The target is an ArsR family transcriptional regulator from Chloroflexota: MTTNEEKKKRTEMLVEMRKERRETVQRAQELLKAQQSARKALERALTGGPHSVPQLAQAVNMPAHEALWHIAAMKKYGIVAEAGTDESGDYYLYRLVKEA

The starting design is an 83-residue minibinder: GIGPAYVKIDGKRIAAAIDRDKEKNIIFLTLAKALPKNKVNRAQLFYFDDDLDEPKEATFDFVSTSSSTYFFDEKDGTFRQIQ

Predicted starting complex, target first:
């Protein structure tokens, strides 16, 4: 009786710990997947040529500040490079870096 | 690195991505809009200091170039343009 109740309590605790761990991992995986998806969408938009941050934000349907954040990171890692400015000189253009 | 941070340039908040290489104490500032070239600008950077867990503010000058990205060396709360 008491021993069976102790096993049940341990089982319930282990089940809860496993559930809590899975939810934490799933949340981290979801954030990573969303980030990867956003950067892939930006890359696809850039295959058509150089774009400014506002143009990318509109093309991918994301807030401009998020597009800027991703572009800055992609530039840091060498995935994109700046390609001058638009015709009016107001915004920088970004292009995909081709493999050398 | 730095959590959410923002910058004012000549008194106006400017859209910028701000990042830090904590190992080298270098701040990266990437702008969406170009600044007039060869102009001295006054920056006010507002950020959290992760080591002290407190908000910080820094004021410094930099010279705008044709690049979207500016680099600053940070020592003892002082920021010096290095690129």
């Amino acid at each position: 009786m008491t021993t069976n109740e102790e096993k049940k309590k341990r089982t319930e605790m282990l089940v809860e710990m496993r559930k809590e761990r899975r939810e934490t991992v799933q949340r981290a995986q979801e954030l990573l997947k969303a980030q990867q998806s956003a950067r892939k969408a930006l890359e696809r938009a850039l295959t058509g040529g150089p774009h400014s941050v506002p143009q990318l934000a509109q093309a991918v349907n994301m807030p401009a500040h998020e597009a800027l954040w991703h572009i800055a990171a992609m530039k840091k890692y060498g995935i994109v490079a700046e390609a001058g400015t638009d015709e009016s000189g107001d915004y920088y253009l970004y292009r995909l870096v081709k493999e050398a | 690195g730095i959590g959410p941070a923002y910058v004012k340039i000549d008194g106006k908040r400017i859209a910028a991505a701000i990042d830090r290489d904590k190992e080298k104490n270098i701040i990266f500032l990437t702008l969406a809009k170009a600044l007039p070239k060869n102009k001295v600008n006054r920056a006010q950077l507002f950020y959290f200091d992760d080591d002290l867990d407190e908000p910080k503010e820094a004021t410094f000058d930099f010279v705008s170039t044709s690049s979207s990205t500016y680099f600053f060396d940070e020592k003892d709360g002082t920021f010096r343009q290095i690129q």

The site spans a helical face of the target, bearing Leu68, Ala72, Lys75 and Lys76, and a neighbouring region of strand and loop, bearing Glu82, Asp90, Tyr91, Tyr92 and Tyr94. Binder strands lie against the helix, while the binder loops around positions 32 and 68 hydrogen-bond to the second region. Every structure, gain, loss and tie described here is a computational estimate, not a measurement. All replacements are in the binder, and the starting design is the first lead.

The first trial is Asn41Tyr/Ser67Lys. Asn41 has no steady target contact, and Ser67 hydrogen-bonds through its backbone to target Tyr92. Predicted binding improves, and the variant becomes the current lead. Lys67 keeps the bond, as a main-chain interaction allows, and Tyr41 finds no partner, so the contacts do not explain the gain.

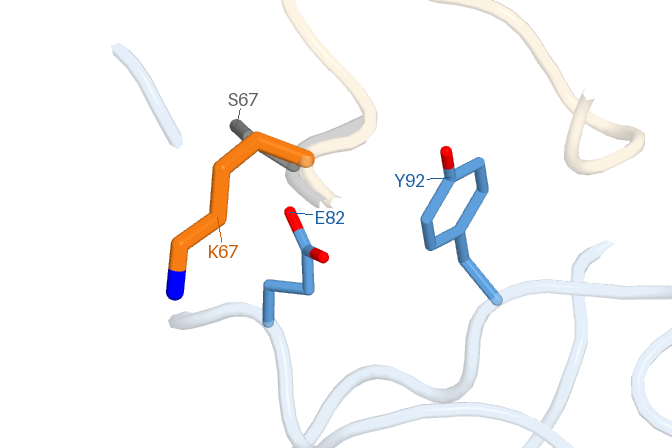
Ser67Lys near target Glu82 and Tyr92, with the old side chain gray, the new one orange and target residues blue. In every panel, a dashed line is a polar contact in that particular model; the text counts only contacts that most of the models share.

Thr30Val/Lys33Ile alters residues that rest on target Ala72 and Tyr91, respectively. The computed outcome is a large loss of engagement. Both new side chains keep those partners, but binder Ala32 loses its contact with target Leu68 and its backbone bond to Tyr92. These β-branched, nonpolar residues may disturb the loop's seating.

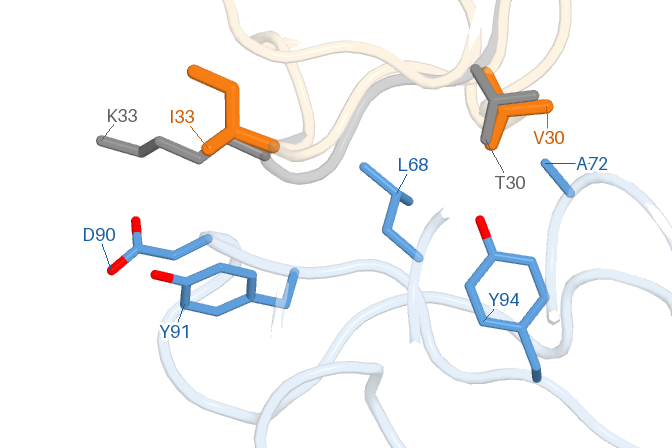
Thr30Val/Lys33Ile near target Ala72 and Tyr91, with the old binder laid onto the new pose.

In Pro55Asp/Lys67Gly/Ile82Leu, only Lys67 has a steady target contact, its backbone bond to Tyr92. The variant's predicted affinity sinks far below the current lead's. Gly67 retains the bond, and the other two remain uninvolved. Introducing glycine and removing proline could loosen the binder, though the contacts reveal no cause.

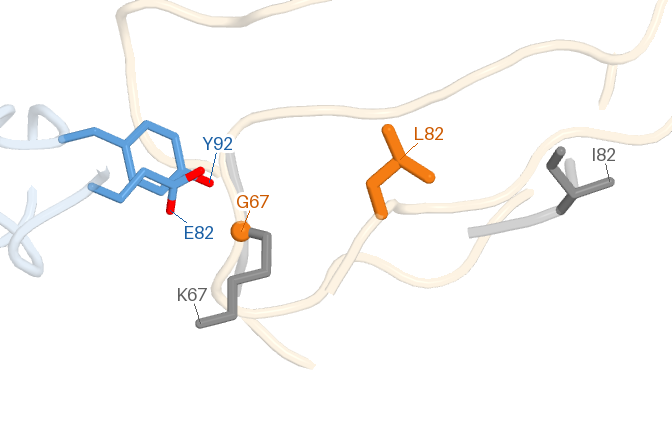
Lys67Gly/Ile82Leu, with target Glu82 and Tyr92.

Asp19Asn/Thr30Glu/Ala34Asp changes the salt-bridge partner of target Lys76, the residue on Ala72, and an alanine that lies against Tyr92 and bonds backbone to backbone with Asp90. With these introduced, the predicted verdict is severe impairment. No reliable pose emerges. Neutralizing the bridge, putting a charge against Ala72 and bringing an acid near Asp90 are all plausible costs.

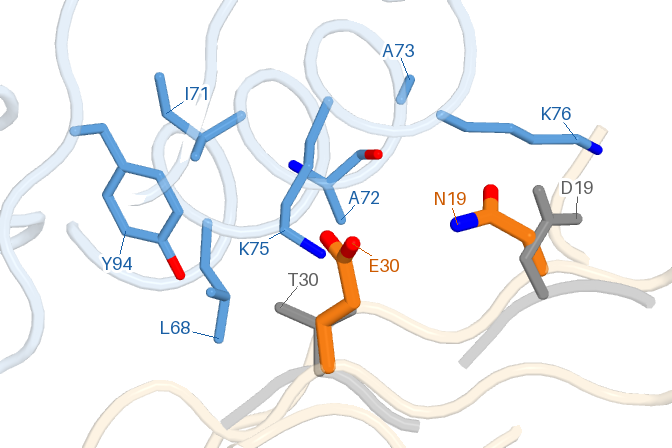
Thr30Glu and Asp19Asn laid onto the earlier pose, near target Ala72, Lys75 and Lys76.

Thr30Leu/Ala34Tyr enlarges the residues facing target Ala72 and Asp90/Tyr92. Modelled binding is greatly weakened relative to the current lead. The binder cannot be placed with confidence, perhaps because one or both positions lack room.

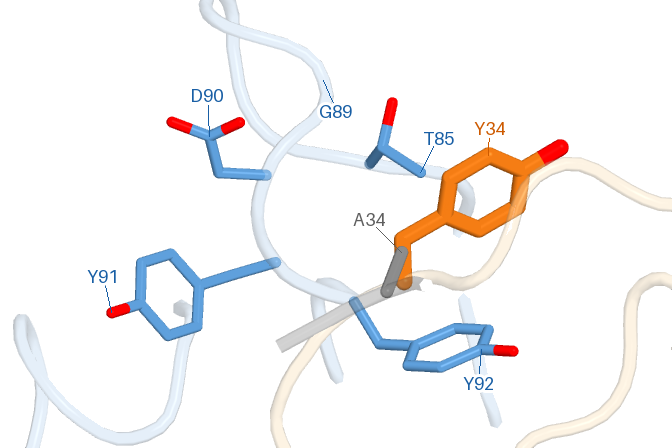
Ala34Tyr among target Thr85, Gly89, Asp90, Tyr91 and Tyr92.

Leu31Glu/Lys33Arg/Ala34Lys follows. Leu31 grazes target Leu68, Tyr92 and Tyr94, Lys33 leans on Tyr91, and Ala34 meets Asp90 and Tyr92. The predicted outcome is a heavy loss, with no dependable pose. New charges beside nonpolar and aromatic surfaces may be costly to strip of water, even with target Asp90 near the incoming lysine.

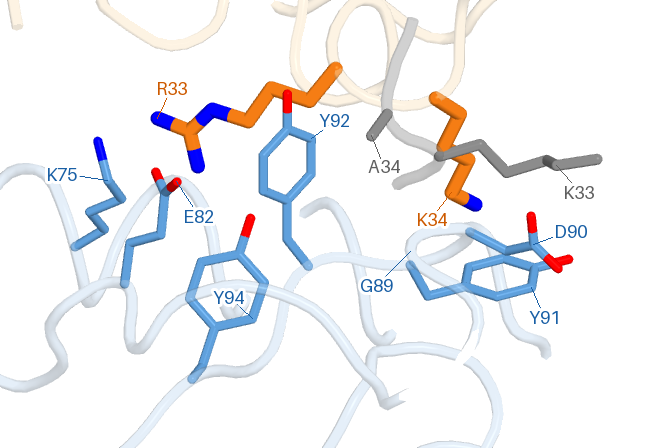
Ala34Lys and Lys33Arg laid onto the earlier pose, near target Asp90, Tyr91 and Tyr92.

Ala34Val/Leu35Phe pairs the same alanine with a leucine that only brushes target Tyr92. Affinity is predicted to fall below the current lead's. Val34 keeps the Asp90 bond and touches target Thr85, Gly89, Asp90, Tyr91 and Tyr92, while Phe35 makes no steady contact. The wider contact may reflect crowding more than fit, although the phenylalanine could also be responsible.

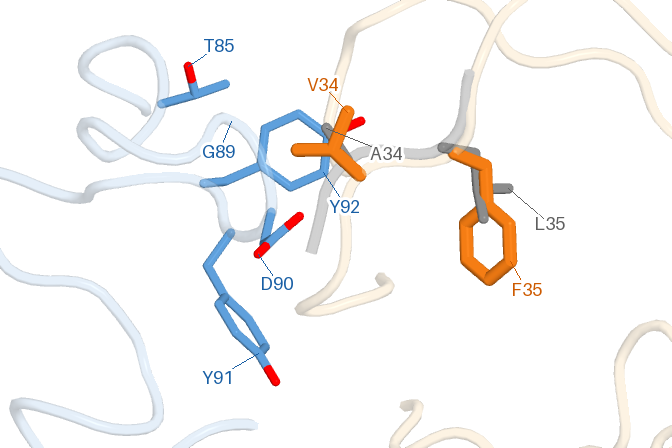
Ala34Val/Leu35Phe near target Thr85, Gly89 and Tyr92, with the old binder laid onto the new pose.

Ala16Ser/Ala17Leu concerns a strand over target Leu68, which Ala16 skims and Ala17 rests against. The computed verdict is strong impairment, and the pose becomes uncertain. Leucine's branched side chain may fit poorly against the helix, but the serine's effect cannot be separated.

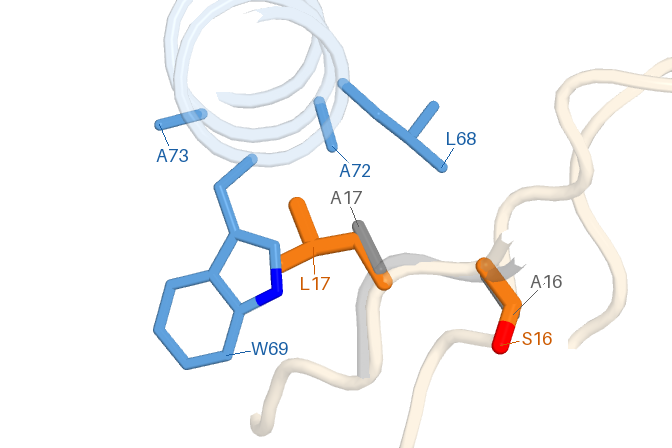
Ala17Leu and Ala16Ser laid onto the earlier pose, near target Leu68, Trp69 and Ala72.

Lys33Asn/Ser68Glu replaces the lysine on target Tyr91 and a serine that hydrogen-bonds to target Glu82 and Tyr94 and touches Tyr92. Predicted binding is much weaker, and no trustworthy complex results. Glutamate would exchange a compact hydrogen-bond donor for a negative charge beside target Glu82, a likely source of repulsion.

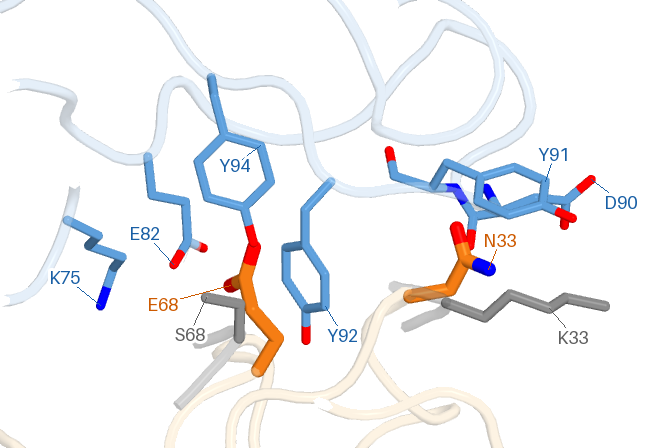
Ser68Glu and Lys33Asn laid onto the earlier pose, near target Glu82, Tyr91 and Tyr94.

In Ala15Leu/Glu74Ile, Ala15 just reaches target Leu68, and Glu74 has no steady partner. The modelled outcome is improved engagement, and this variant becomes the current lead. Leu15 lies against target Ala64, His65 and Leu68, although binder Ala32 loses its own Leu68 contact. Ile74 stays out of the interface. Covering more of the helix with a hydrophobic side chain is the likeliest explanation, though the leucine is not tested alone.

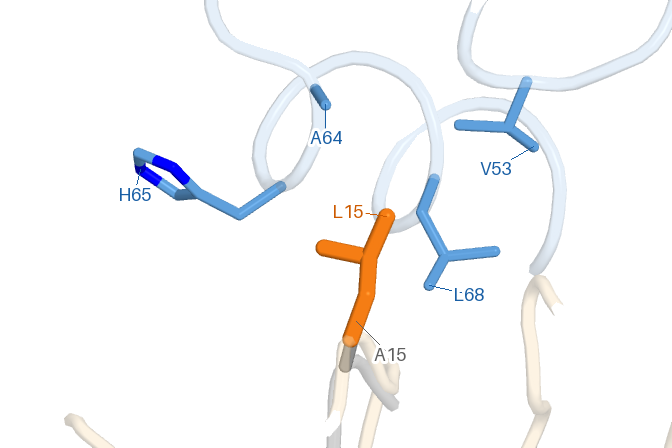
Ala15Leu with target Val53, Ala64, His65 and Leu68.

Ala16Leu/Ala17Leu/Ala34Leu enlarges both strand alanines at target Leu68 and the alanine at Asp90 and Tyr92. Expected affinity drops far below the current lead's, without a credible pose. These positions may have less space than position 15, so that added bulk holds the surfaces apart.

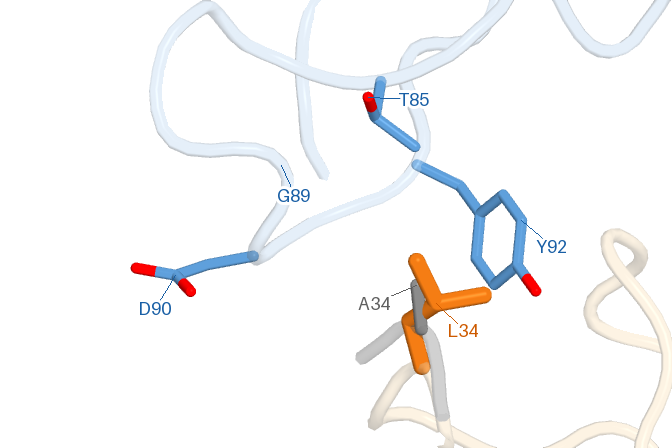
Ala34Leu laid onto the earlier pose, near target Thr85, Gly89, Asp90 and Tyr92.

Leu31Ile/Lys33Met/Ala34Leu revisits the light contacts with target Leu68, Tyr92 and Tyr94, the Tyr91 contact, and the residue at Asp90 and Tyr92. The predicted verdict is major impairment. Met33 and Leu34 keep their predecessors' partners, but Ile31 brushes only Tyr92 and the pose shifts, possibly to accommodate the larger residue 34.

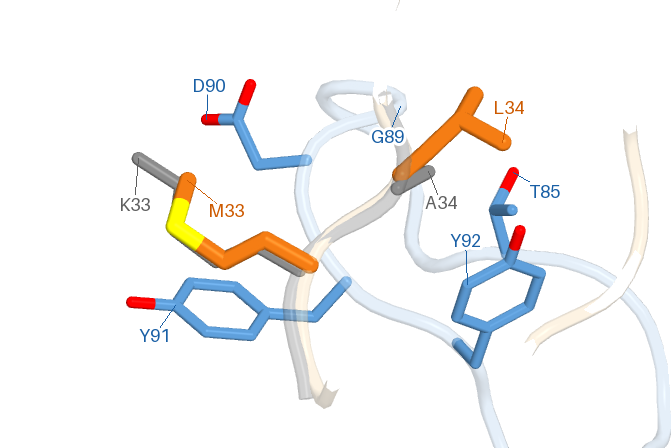
Ala34Leu and Lys33Met near target Asp90, Tyr91 and Tyr92.

Phe28Met/Lys33Tyr changes residues lying against target Lys76 and Tyr91, respectively. Computed binding is weakened relative to the current lead. Met28 stays on Lys76, and Tyr33 touches Asp90 as well as Tyr91, while binder Ala32 trades target Tyr91 for Leu68. The ring may nudge the loop out of its preferred position.

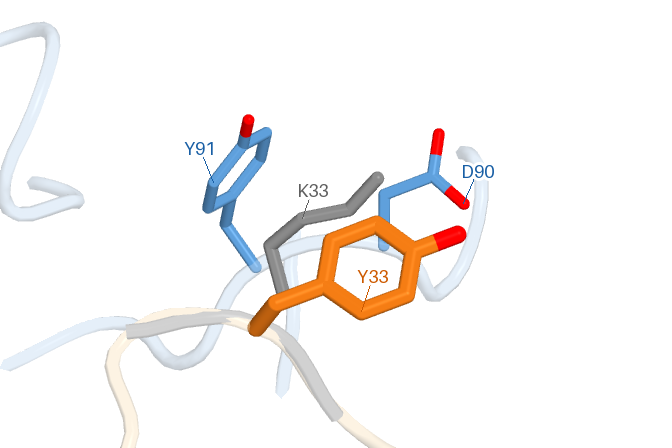
Lys33Tyr beside target Asp90 and Tyr91.

In Ala32Met/Thr69Tyr, Ala32 touches target Val53 and Tyr91 and pairs its backbone with Tyr92, while Thr69 hydrogen-bonds to target Lys75. The predicted outcome is a loss. Met32 keeps its contacts and adds target Pro54 and Leu68. Tyr69 lies against target Lys75 and Glu82 but lacks the hydrogen bond, which the extra packing may fail to repay.

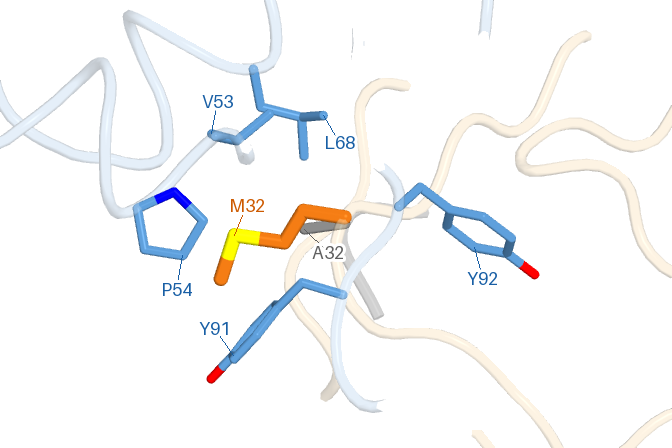
Ala32Met among target Val53, Pro54, Leu68, Tyr91 and Tyr92.

Pro4Asn/Ile14Val/Phe28Arg combines two loop residues without steady target contacts and the phenylalanine on target Lys76. Predicted affinity rises, making this variant the current lead. Arg28 still lies against Lys76, presumably through its hydrocarbon stem, since the charges are alike. Asn4 and Val14 gain no partners, and the contacts leave the improvement unexplained.

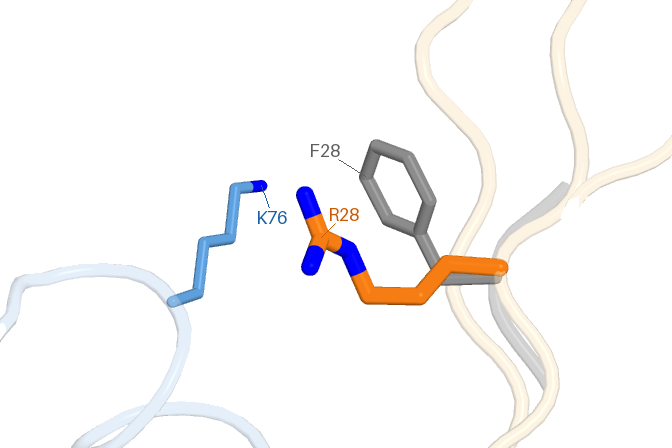
Phe28Arg beside target Lys76.

Ala17Gln/Ala32Tyr/Ser66Val changes the alanine on target Leu68, the alanine that touches Tyr91 and pairs with Tyr92, and a serine whose backbone also bonds to Tyr92. The computed verdict is essentially no change, and the current lead stays. Gln17 extends to target Trp69 and Ala72, and Tyr32 to Val53, Pro54 and Ala64. Positions 32 and 66 lose their Tyr92 bonds, though binder Leu35 gains one. Binder Asp19 loses its salt bridge, and Arg28 approaches the like charge of target Lys75. Broader packing and poorer electrostatics may roughly cancel.

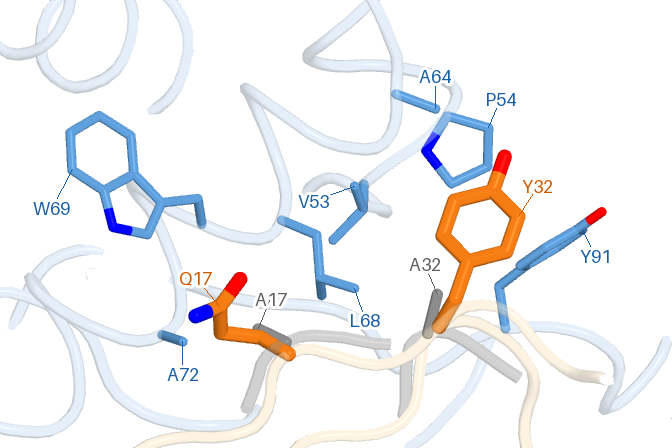
Ala32Tyr and Ala17Gln near target Val53, Pro54, Leu68, Trp69 and Tyr91.

The best design overall carries Pro4Asn/Ile14Val/Ala15Leu/Phe28Arg/Asn41Tyr/Ser67Lys/Glu74Ile. It has a confidently modelled interface and is predicted to bind far better than the start: GIGNAYVKIDGKRVLAAIDRDKEKNIIRLTLAKALPKNKVYRAQLFYFDDDLDEPKEATFDFVSTSKSTYFFDIKDGTFRQIQ

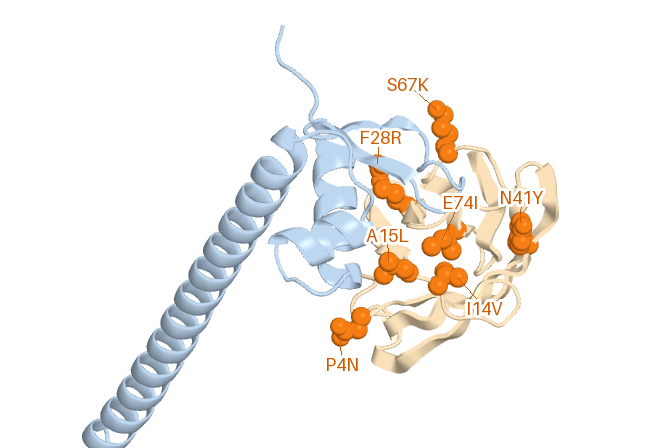
The final complex, with the target pale blue, the binder pale orange and side chains that differ from the start as orange spheres.

Along the target's helical face, the predictions favor a hydrophobic leucine at binder position 15, covering Ala64, His65 and Leu68, with alanine at 17 on Leu68 and threonine at 30 on Ala72. Target Lys76 is served by an acid at 19 and the long side chain of arginine at 28, and Lys75 by a hydrogen-bonding threonine at 69.

At the target's strands and loop, they favor Ala32, Lys33 and Ala34 in the binder, lying against Tyr91 and Tyr92 and pairing main chains with Tyr92 and Asp90. The backbones of binder residues 66 and 67 also bond to Tyr92, and a small hydroxyl side chain at 68 suits target Glu82 and Tyr94.

The changes to avoid are bulk or charge at 34, leucine at 17, glycine at 67, an acid facing target Glu82, and replacement of binder Thr30 or Lys33. Each appears only in variants predicted to bind less well, though always alongside other replacements. Larger residues at 32 reach more of the target without a predicted gain in the combinations tried, so the predictions favor added packing where it leaves the existing hydrogen bonds and salt bridge in place.